The target is dipeptidase PepE.

Target sequence: MVGGGNTWHLTRLLHEHKLIEPVRKRVIEDGIPYVGWSAGSNVACPTLKTTNDMPIVDPLKFDTFNFVPFQINAHYTDLTVKGHGGETREMRINEFIVANPDTYVLGLREGCMIWVENGTYTLKGLGEPTCKVFKNGQKTTEYTDLSKLKF

Starting minibinder sequence: QRIRRILLMVGMTAEQMLEMFREFGLISEDQRIEFESERREPDGTKVFVFTIHYADGTRQRLVIRD

The predicted pose of the binder on its target:
Amino acid sequence: MVGGGNTWHLTRLLHEHKLIEPVRKRVIEDGIPYVGWSAGSNVACPTLKTTNDMPIVDPLKFDTFNFVPFQINAHYTDLTVKGHGGETREMRINEFIVANPDTYVLGLREGCMIWVENGTYTLKGLGEPTCKVFKNGQKTTEYTDLSKLKF
Amino acid sequence: QRIRRILLMVGMTAEQMLEMFREFGLISEDQRIEFESERREPDGTKVFVFTIHYADGTRQRLVIRD
Repeated sequence: MVGGGNTWHLTRLLHEHKLIEPVRKRVIEDGIPYVGWSAGSNVACPTLKTTNDMPIVDPLKFDTFNFVPFQINAHYTDLTVKGHGGETREMRINEFIVANPDTYVLGLREGCMIWVENGTYTLKGLGEPTCKVFKNGQKTTEYTDLSKLKF
Repeated sequence: QRIRRILLMVGMTAEQMLEMFREFGLISEDQRIEFESERREPDGTKVFVFTIHYADGTRQRLVIRD
């Protein structure tokens, strides 16, 4: 189980202690369940590049566990962050997908989770949760059913 | 055939975490998990404390930073 904190610091620790491949083997090959919270959800992606966390340390490498074929923007919100003069999470993600045109980014909101089992992706959360899905060259759309996506 | 189970969460409540611990199979039928406390650290990180009670009467403290 991998919890919160700063994603840049967590990624550095994973590389310093050479934990990426051993943990990846346990989850992928041995079927050990992976549970991630906040930063732990980001490091389940191919890289940390879509974190909102401040880059407080050198991560040594950008690569993370690569358990899922998409990036997550954790704690996604449509709201303007107080004092930002109109910069949104959407604006930042749109810059990322232009530079990374083959990558899907999923905006995962507070109180939401993605359950992955047998290659099936299920969105869960309070009420009728949605996940905003970003891909270069495609209309950015809210999804309630992630099974419609081809990563 | 390996069944890969991965759960990626953001901003959970203690109640949602308890539900997911049971549903995801992180605790067995003969075990129980109790919520003890929740706090926020100055940087906004939520910290949850749970206790797992094993069938043999032993206990384990589980601390989760979210």

Every structure and outcome here is a computational prediction, and none has been tested at the bench.

The first candidate carries Q1S and V10N, and it comes out ahead in the prediction. Binder position 1 makes no lasting contact either way. At position 10, on the binder's first strand, asparagine keeps valine's backbone pairing with target G111 and C112 and adds hydrogen bonds to the backbone of target H75, L108 and R109. An amide plausibly suits these backbone groups, though the mutations are not tested separately. Both enter the parent sequence, the best design so far.

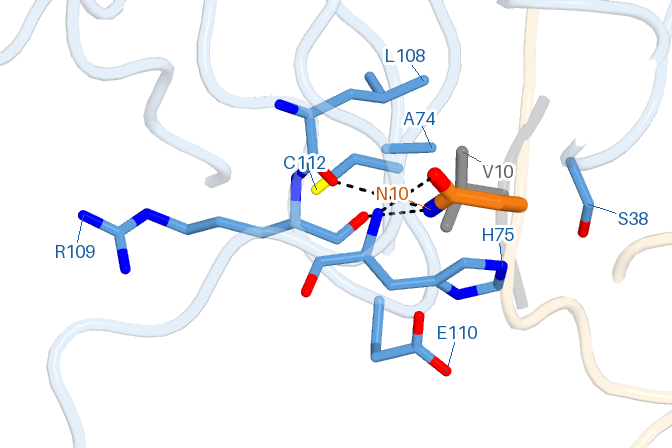
V10N, with the old side chain gray, the new one orange, and target residues including H75, L108 and R109 blue. Only one of the repeated predictions is pictured each time, with dashes for its possible hydrogen bonds; a bond that most other predictions lack is treated as absent in the text.

Next is L8K, which is predicted to weaken binding severely. The parent's leucine, also on the first strand, nestles among target Y34, S41, A44, V68 and I72. With lysine the binder cannot be placed reliably, probably because burying a charge in this largely nonpolar pocket is costly.

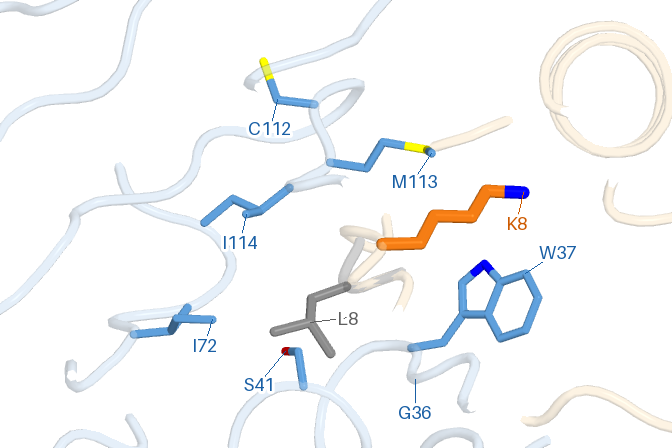
L8K among target residues including S41, I72 and I114.

I6T leaves predicted binding about the same. Threonine preserves the strand's backbone bond to target V116 and its contacts with Y34 and V116, but loses target F67. A smaller, similarly branched side chain seems tolerable here, and the parent keeps isoleucine.

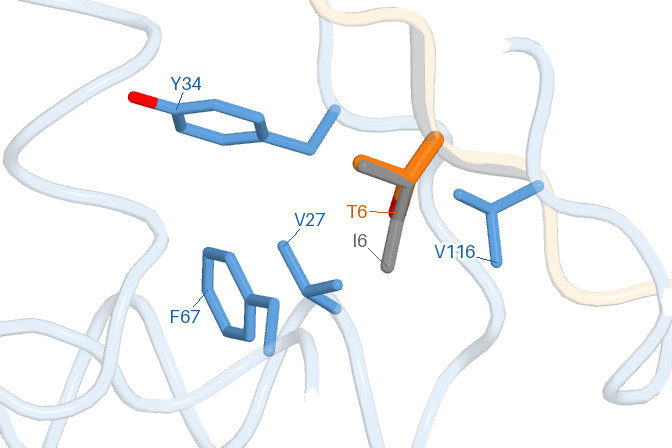
I6T beside target V27, Y34, F67 and V116.

With N10T, affinity is expected to fall. Threonine hydrogen-bonds to target S38 and H75, but gives up asparagine's bonds to the backbone of target H75, L108 and R109. Being polar is apparently not enough, and the hydroxyl may fit this site less well than the amide. Asparagine stays.

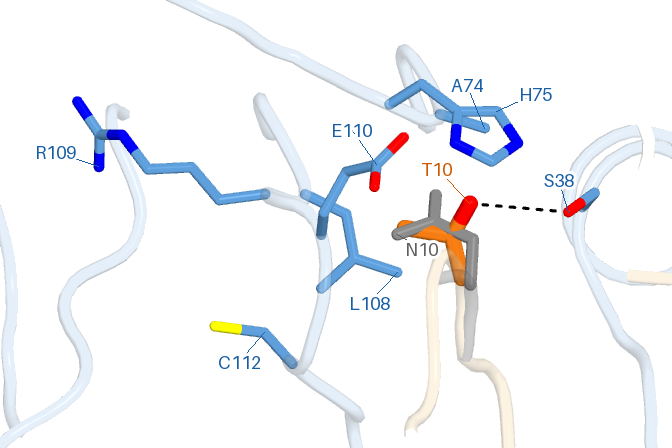
N10T with target residues including S38, H75, L108 and R109.

The I6P candidate comes out far behind in the prediction. The parent's isoleucine pairs through its backbone with target V116, whereas the proline variant has no dependable bound structure. Proline lacks a backbone NH and fits poorly in a strand, so it likely disrupts that pairing, which threonine preserves.

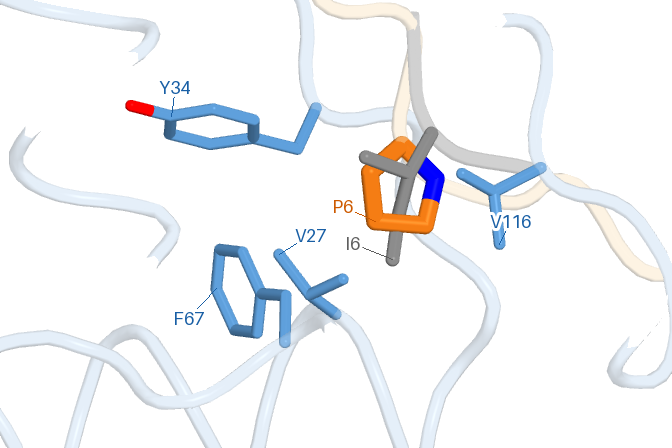
I6P near target V27, Y34, F67 and V116.

M17N, in the binder's helix, is predicted to strengthen binding. Methionine rests against target W37, and asparagine forms a hydrogen bond with it instead. Although largely nonpolar, tryptophan has a ring NH, and a short amide may be a good partner for it. N17 joins the parent sequence.

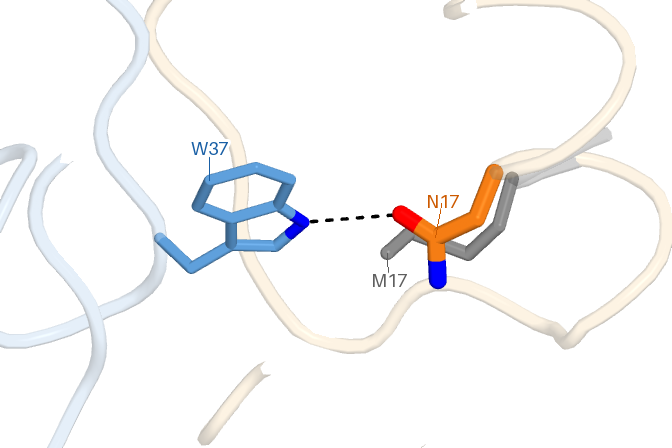
M17N next to target W37.

The pair L26F and D66S is computed to be unfavorable. In a binder loop, phenylalanine touches target M1 just as leucine does. At the binder's C-terminus, aspartate lies against target W37 and hydrogen-bonds to S38, while serine only grazes them. That loss could explain the result, but the bulkier ring may also contribute.

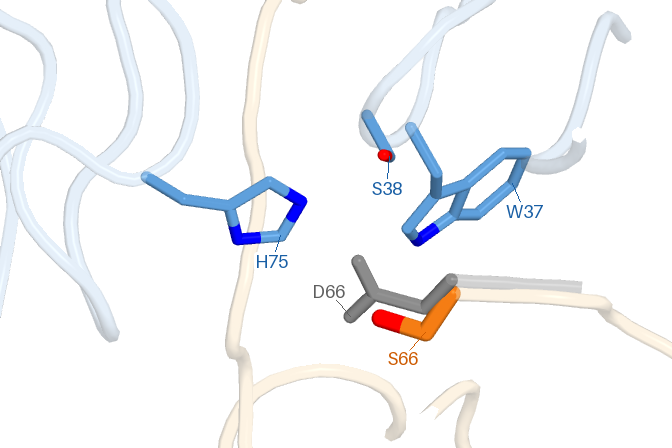
D66S with target W37, S38 and H75.

Combining R4I with N10V makes no clear difference to predicted affinity. Binder position 4 touches target I28 either way. Valine at 10 forfeits asparagine's side-chain hydrogen bonds but sits against target A74, H75 and L108. This tempers our reading of the first candidate: valine's packing may serve nearly as well, or R4I may offset a loss. Neither mutation is kept.

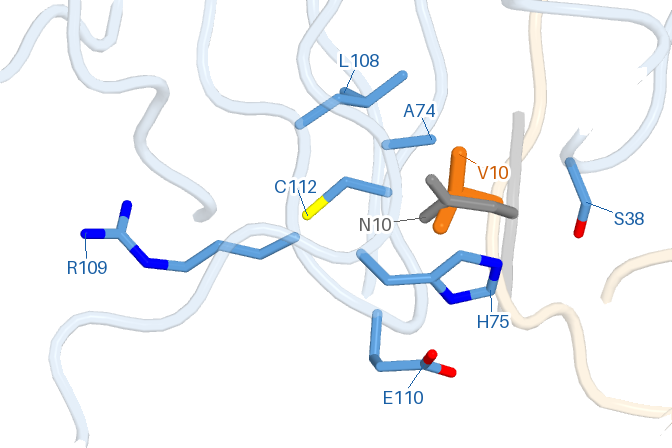
N10V among target residues including A74, H75 and L108.

A candidate with L8A and M9L is predicted to bind more weakly. Alanine at 8 retains target S41 but no longer reaches Y34, A44, V68 or I72. Leucine at 9 keeps methionine's backbone bonds and its contacts with target W37 and M113. The underfilled pocket at 8 is the likelier cause, though neither mutation is isolated.

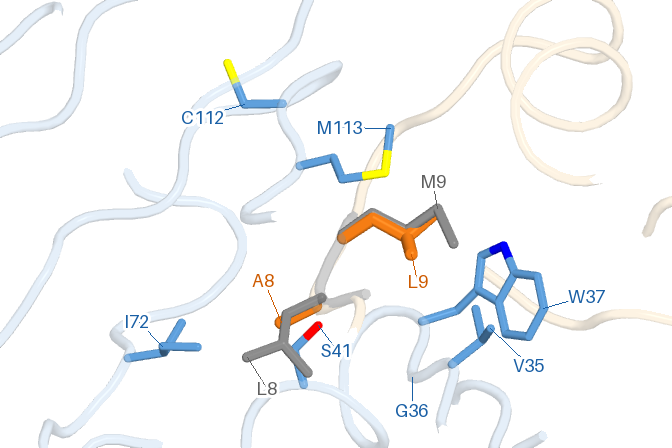
L8A and M9L with target residues including W37, S41, I72 and M113.

L26P together with R65K is expected to reduce affinity. Proline still touches target M1, and lysine, on the binder's fourth strand, still pairs with the backbone of target G4. The contacts do not explain this outcome, and the parent stands.

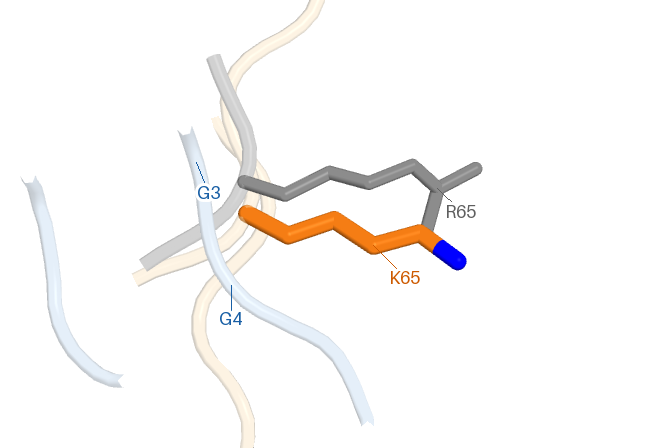
R65K alongside target G3 and G4.

Now take I3P and M12Y, which together are computed to be favorable. In the loop after the first strand, methionine reaches only target G111, while tyrosine spreads across G111, C112 and M113. Proline at 3 merely brushes target E117 and N118, where isoleucine makes fuller contact. Among other shifts, binder R5 gains a salt bridge to target E117. The broad ring, a stiffer loop or both could be responsible, and both mutations are carried forward.

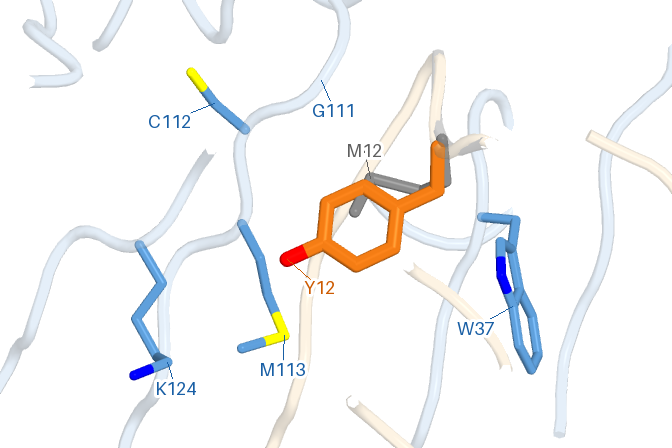
M12Y with target residues including G111, C112 and M113.

I64M is predicted to weaken binding greatly. Both side chains, on the fourth strand, lie against target W37, though elsewhere the salt bridge from binder R5 to target E117 disappears. Branched isoleucine may support the strand better than flexible methionine, but the local contacts do not account for so large a drop.

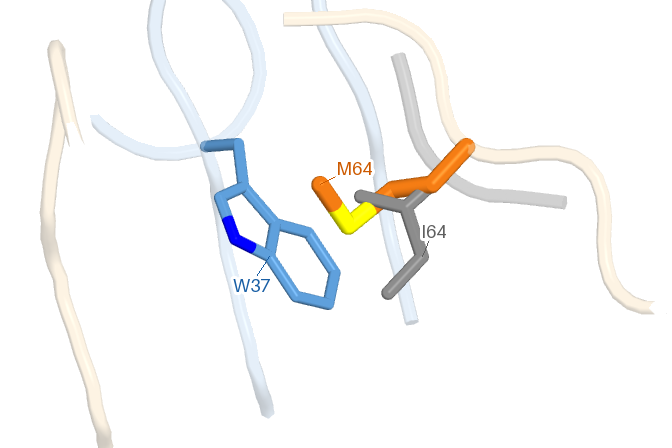
I64M beside target W37.

For M9G, the prediction puts the candidate far behind the parent. The backbone bonds to target G36, S38 and S41 survive, but the side-chain contacts with target W37 and M113 vanish, and binder F21 also loses W37. Backbone pairing alone seems insufficient, and glycine's flexibility may loosen the strand as well.

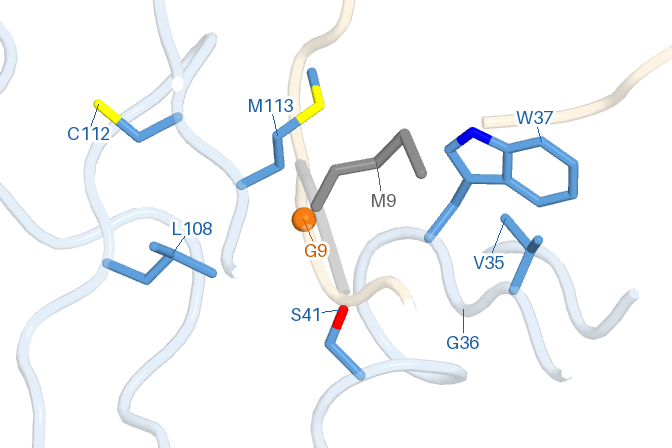
M9G among target residues including G36, W37 and M113.

F24Y with D66F is expected to reduce affinity sharply. In the parent, the helix residue F24 meets target M113, W115 and K124, and binder D66 touches target W37. The candidate yields no trustworthy arrangement of the complex, so we cannot tell whether the added hydroxyl, the new terminal ring or both are responsible.

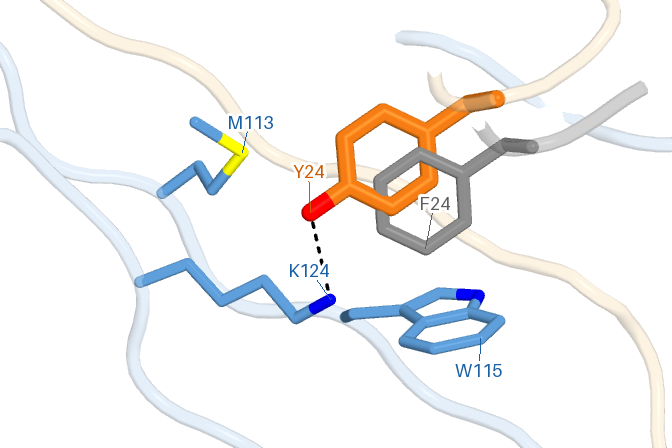
F24Y near target M113, W115 and K124.

The I6L candidate is predicted to bind more tightly. Leucine keeps isoleucine's partners, target Y34, F67 and V116. Nearby, binder P3 now settles against target V27, I28 and F67, while binder L8 loses target V68. Moving the side chain's branch point may let the start of the binder seat more snugly. L6 goes into the parent sequence.

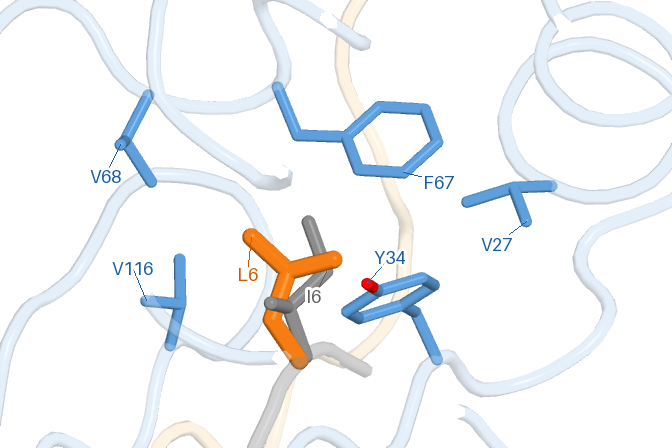
I6L with target V27, Y34, F67, V68 and V116.

E36R is computed to be about neutral. Neither side chain, on the binder's second strand, holds a contact with the target, which probably explains why reversing the charge matters so little. The parent retains glutamate.

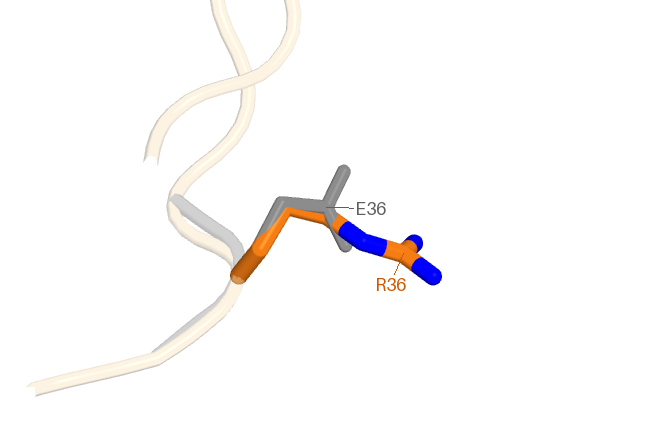
E36R, with no target residue close enough to draw.

Q16L paired with F24Y comes out far behind in the prediction. The parent's Q16 hydrogen-bonds to the backbone of target G111 and touches L126, but the candidate's placement is too uncertain to read contacts from. A leucine side chain cannot make that bond. F24Y also recurs from an earlier large loss, which makes it suspect, although it is never tested alone.

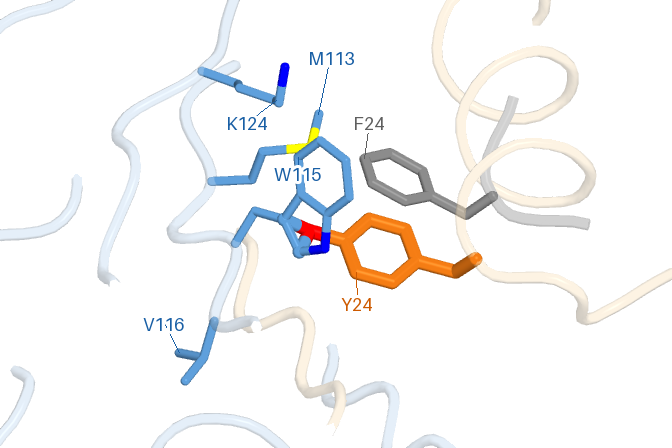
F24Y beside target M113, W115, V116 and K124.

With E29D and E36R, predicted binding is essentially unchanged. Neither binder position engages the target steadily, before or after, and the mutations are not adopted.

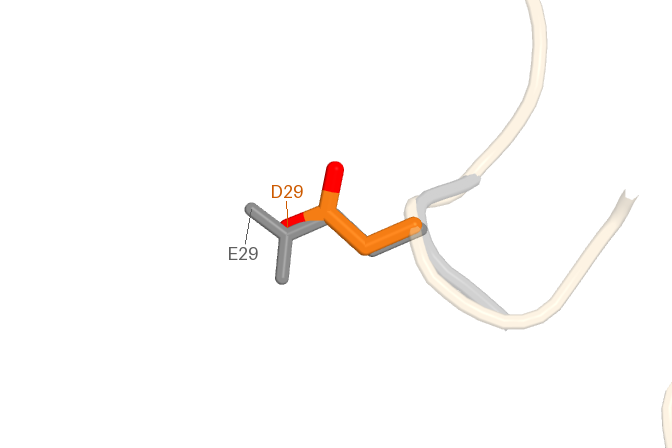
E29D, with no target residue within drawing distance.

The best design overall is therefore the I6L candidate, carrying Q1S, I3P, I6L, V10N, M12Y and M17N. It comes out far ahead of the start in the prediction, and its interface is modelled with confidence.

Final sequence: SRPRRLLLMNGYTAEQNLEMFREFGLISEDQRIEFESERREPDGTKVFVFTIHYADGTRQRLVIRD

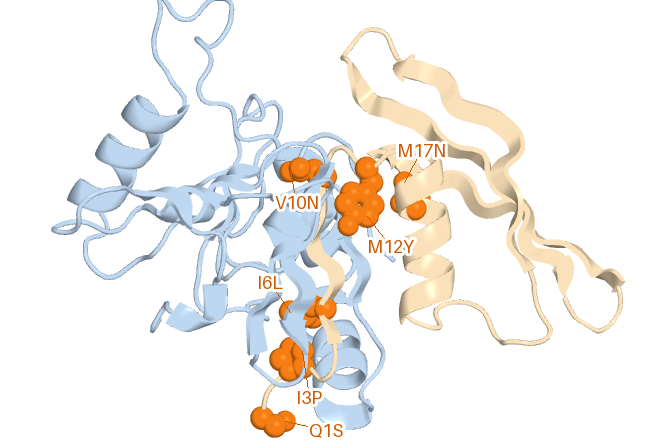
The whole final complex, with the target pale blue, the binder pale orange and side chains that differ from the start as orange spheres.

So what does this target want from a binder? The predictions favor a strand, binder positions 5 to 10, whose backbone pairs with target Y34 to S38 on one side and G111 to V116 on the other. Its middle calls for nonpolar side chains: leucine does best of those tried at 6, leucine fills the pocket at 8, and methionine at 9 covers target W37 and M113. At 10, asparagine is favored over threonine, though its edge over valine is uncertain.

Around that strand, the favored design surrounds target W37 with a hydrogen bond from binder N17 and contacts from binder M20, F21, I64 and D66. It has proline at 3 and tyrosine at 12, supported only as a pair, and retains Q16 and F24 in the helix.

The predictions argue against proline at binder position 6, lysine at 8, glycine at 9 and methionine at 64. Alanine at 8, tyrosine at 24 and replacements at 16, 26 or 66 deserve caution too, although that evidence comes only from paired mutations. The changes tried away from the interface, at 29 and 36, offer no predicted gain.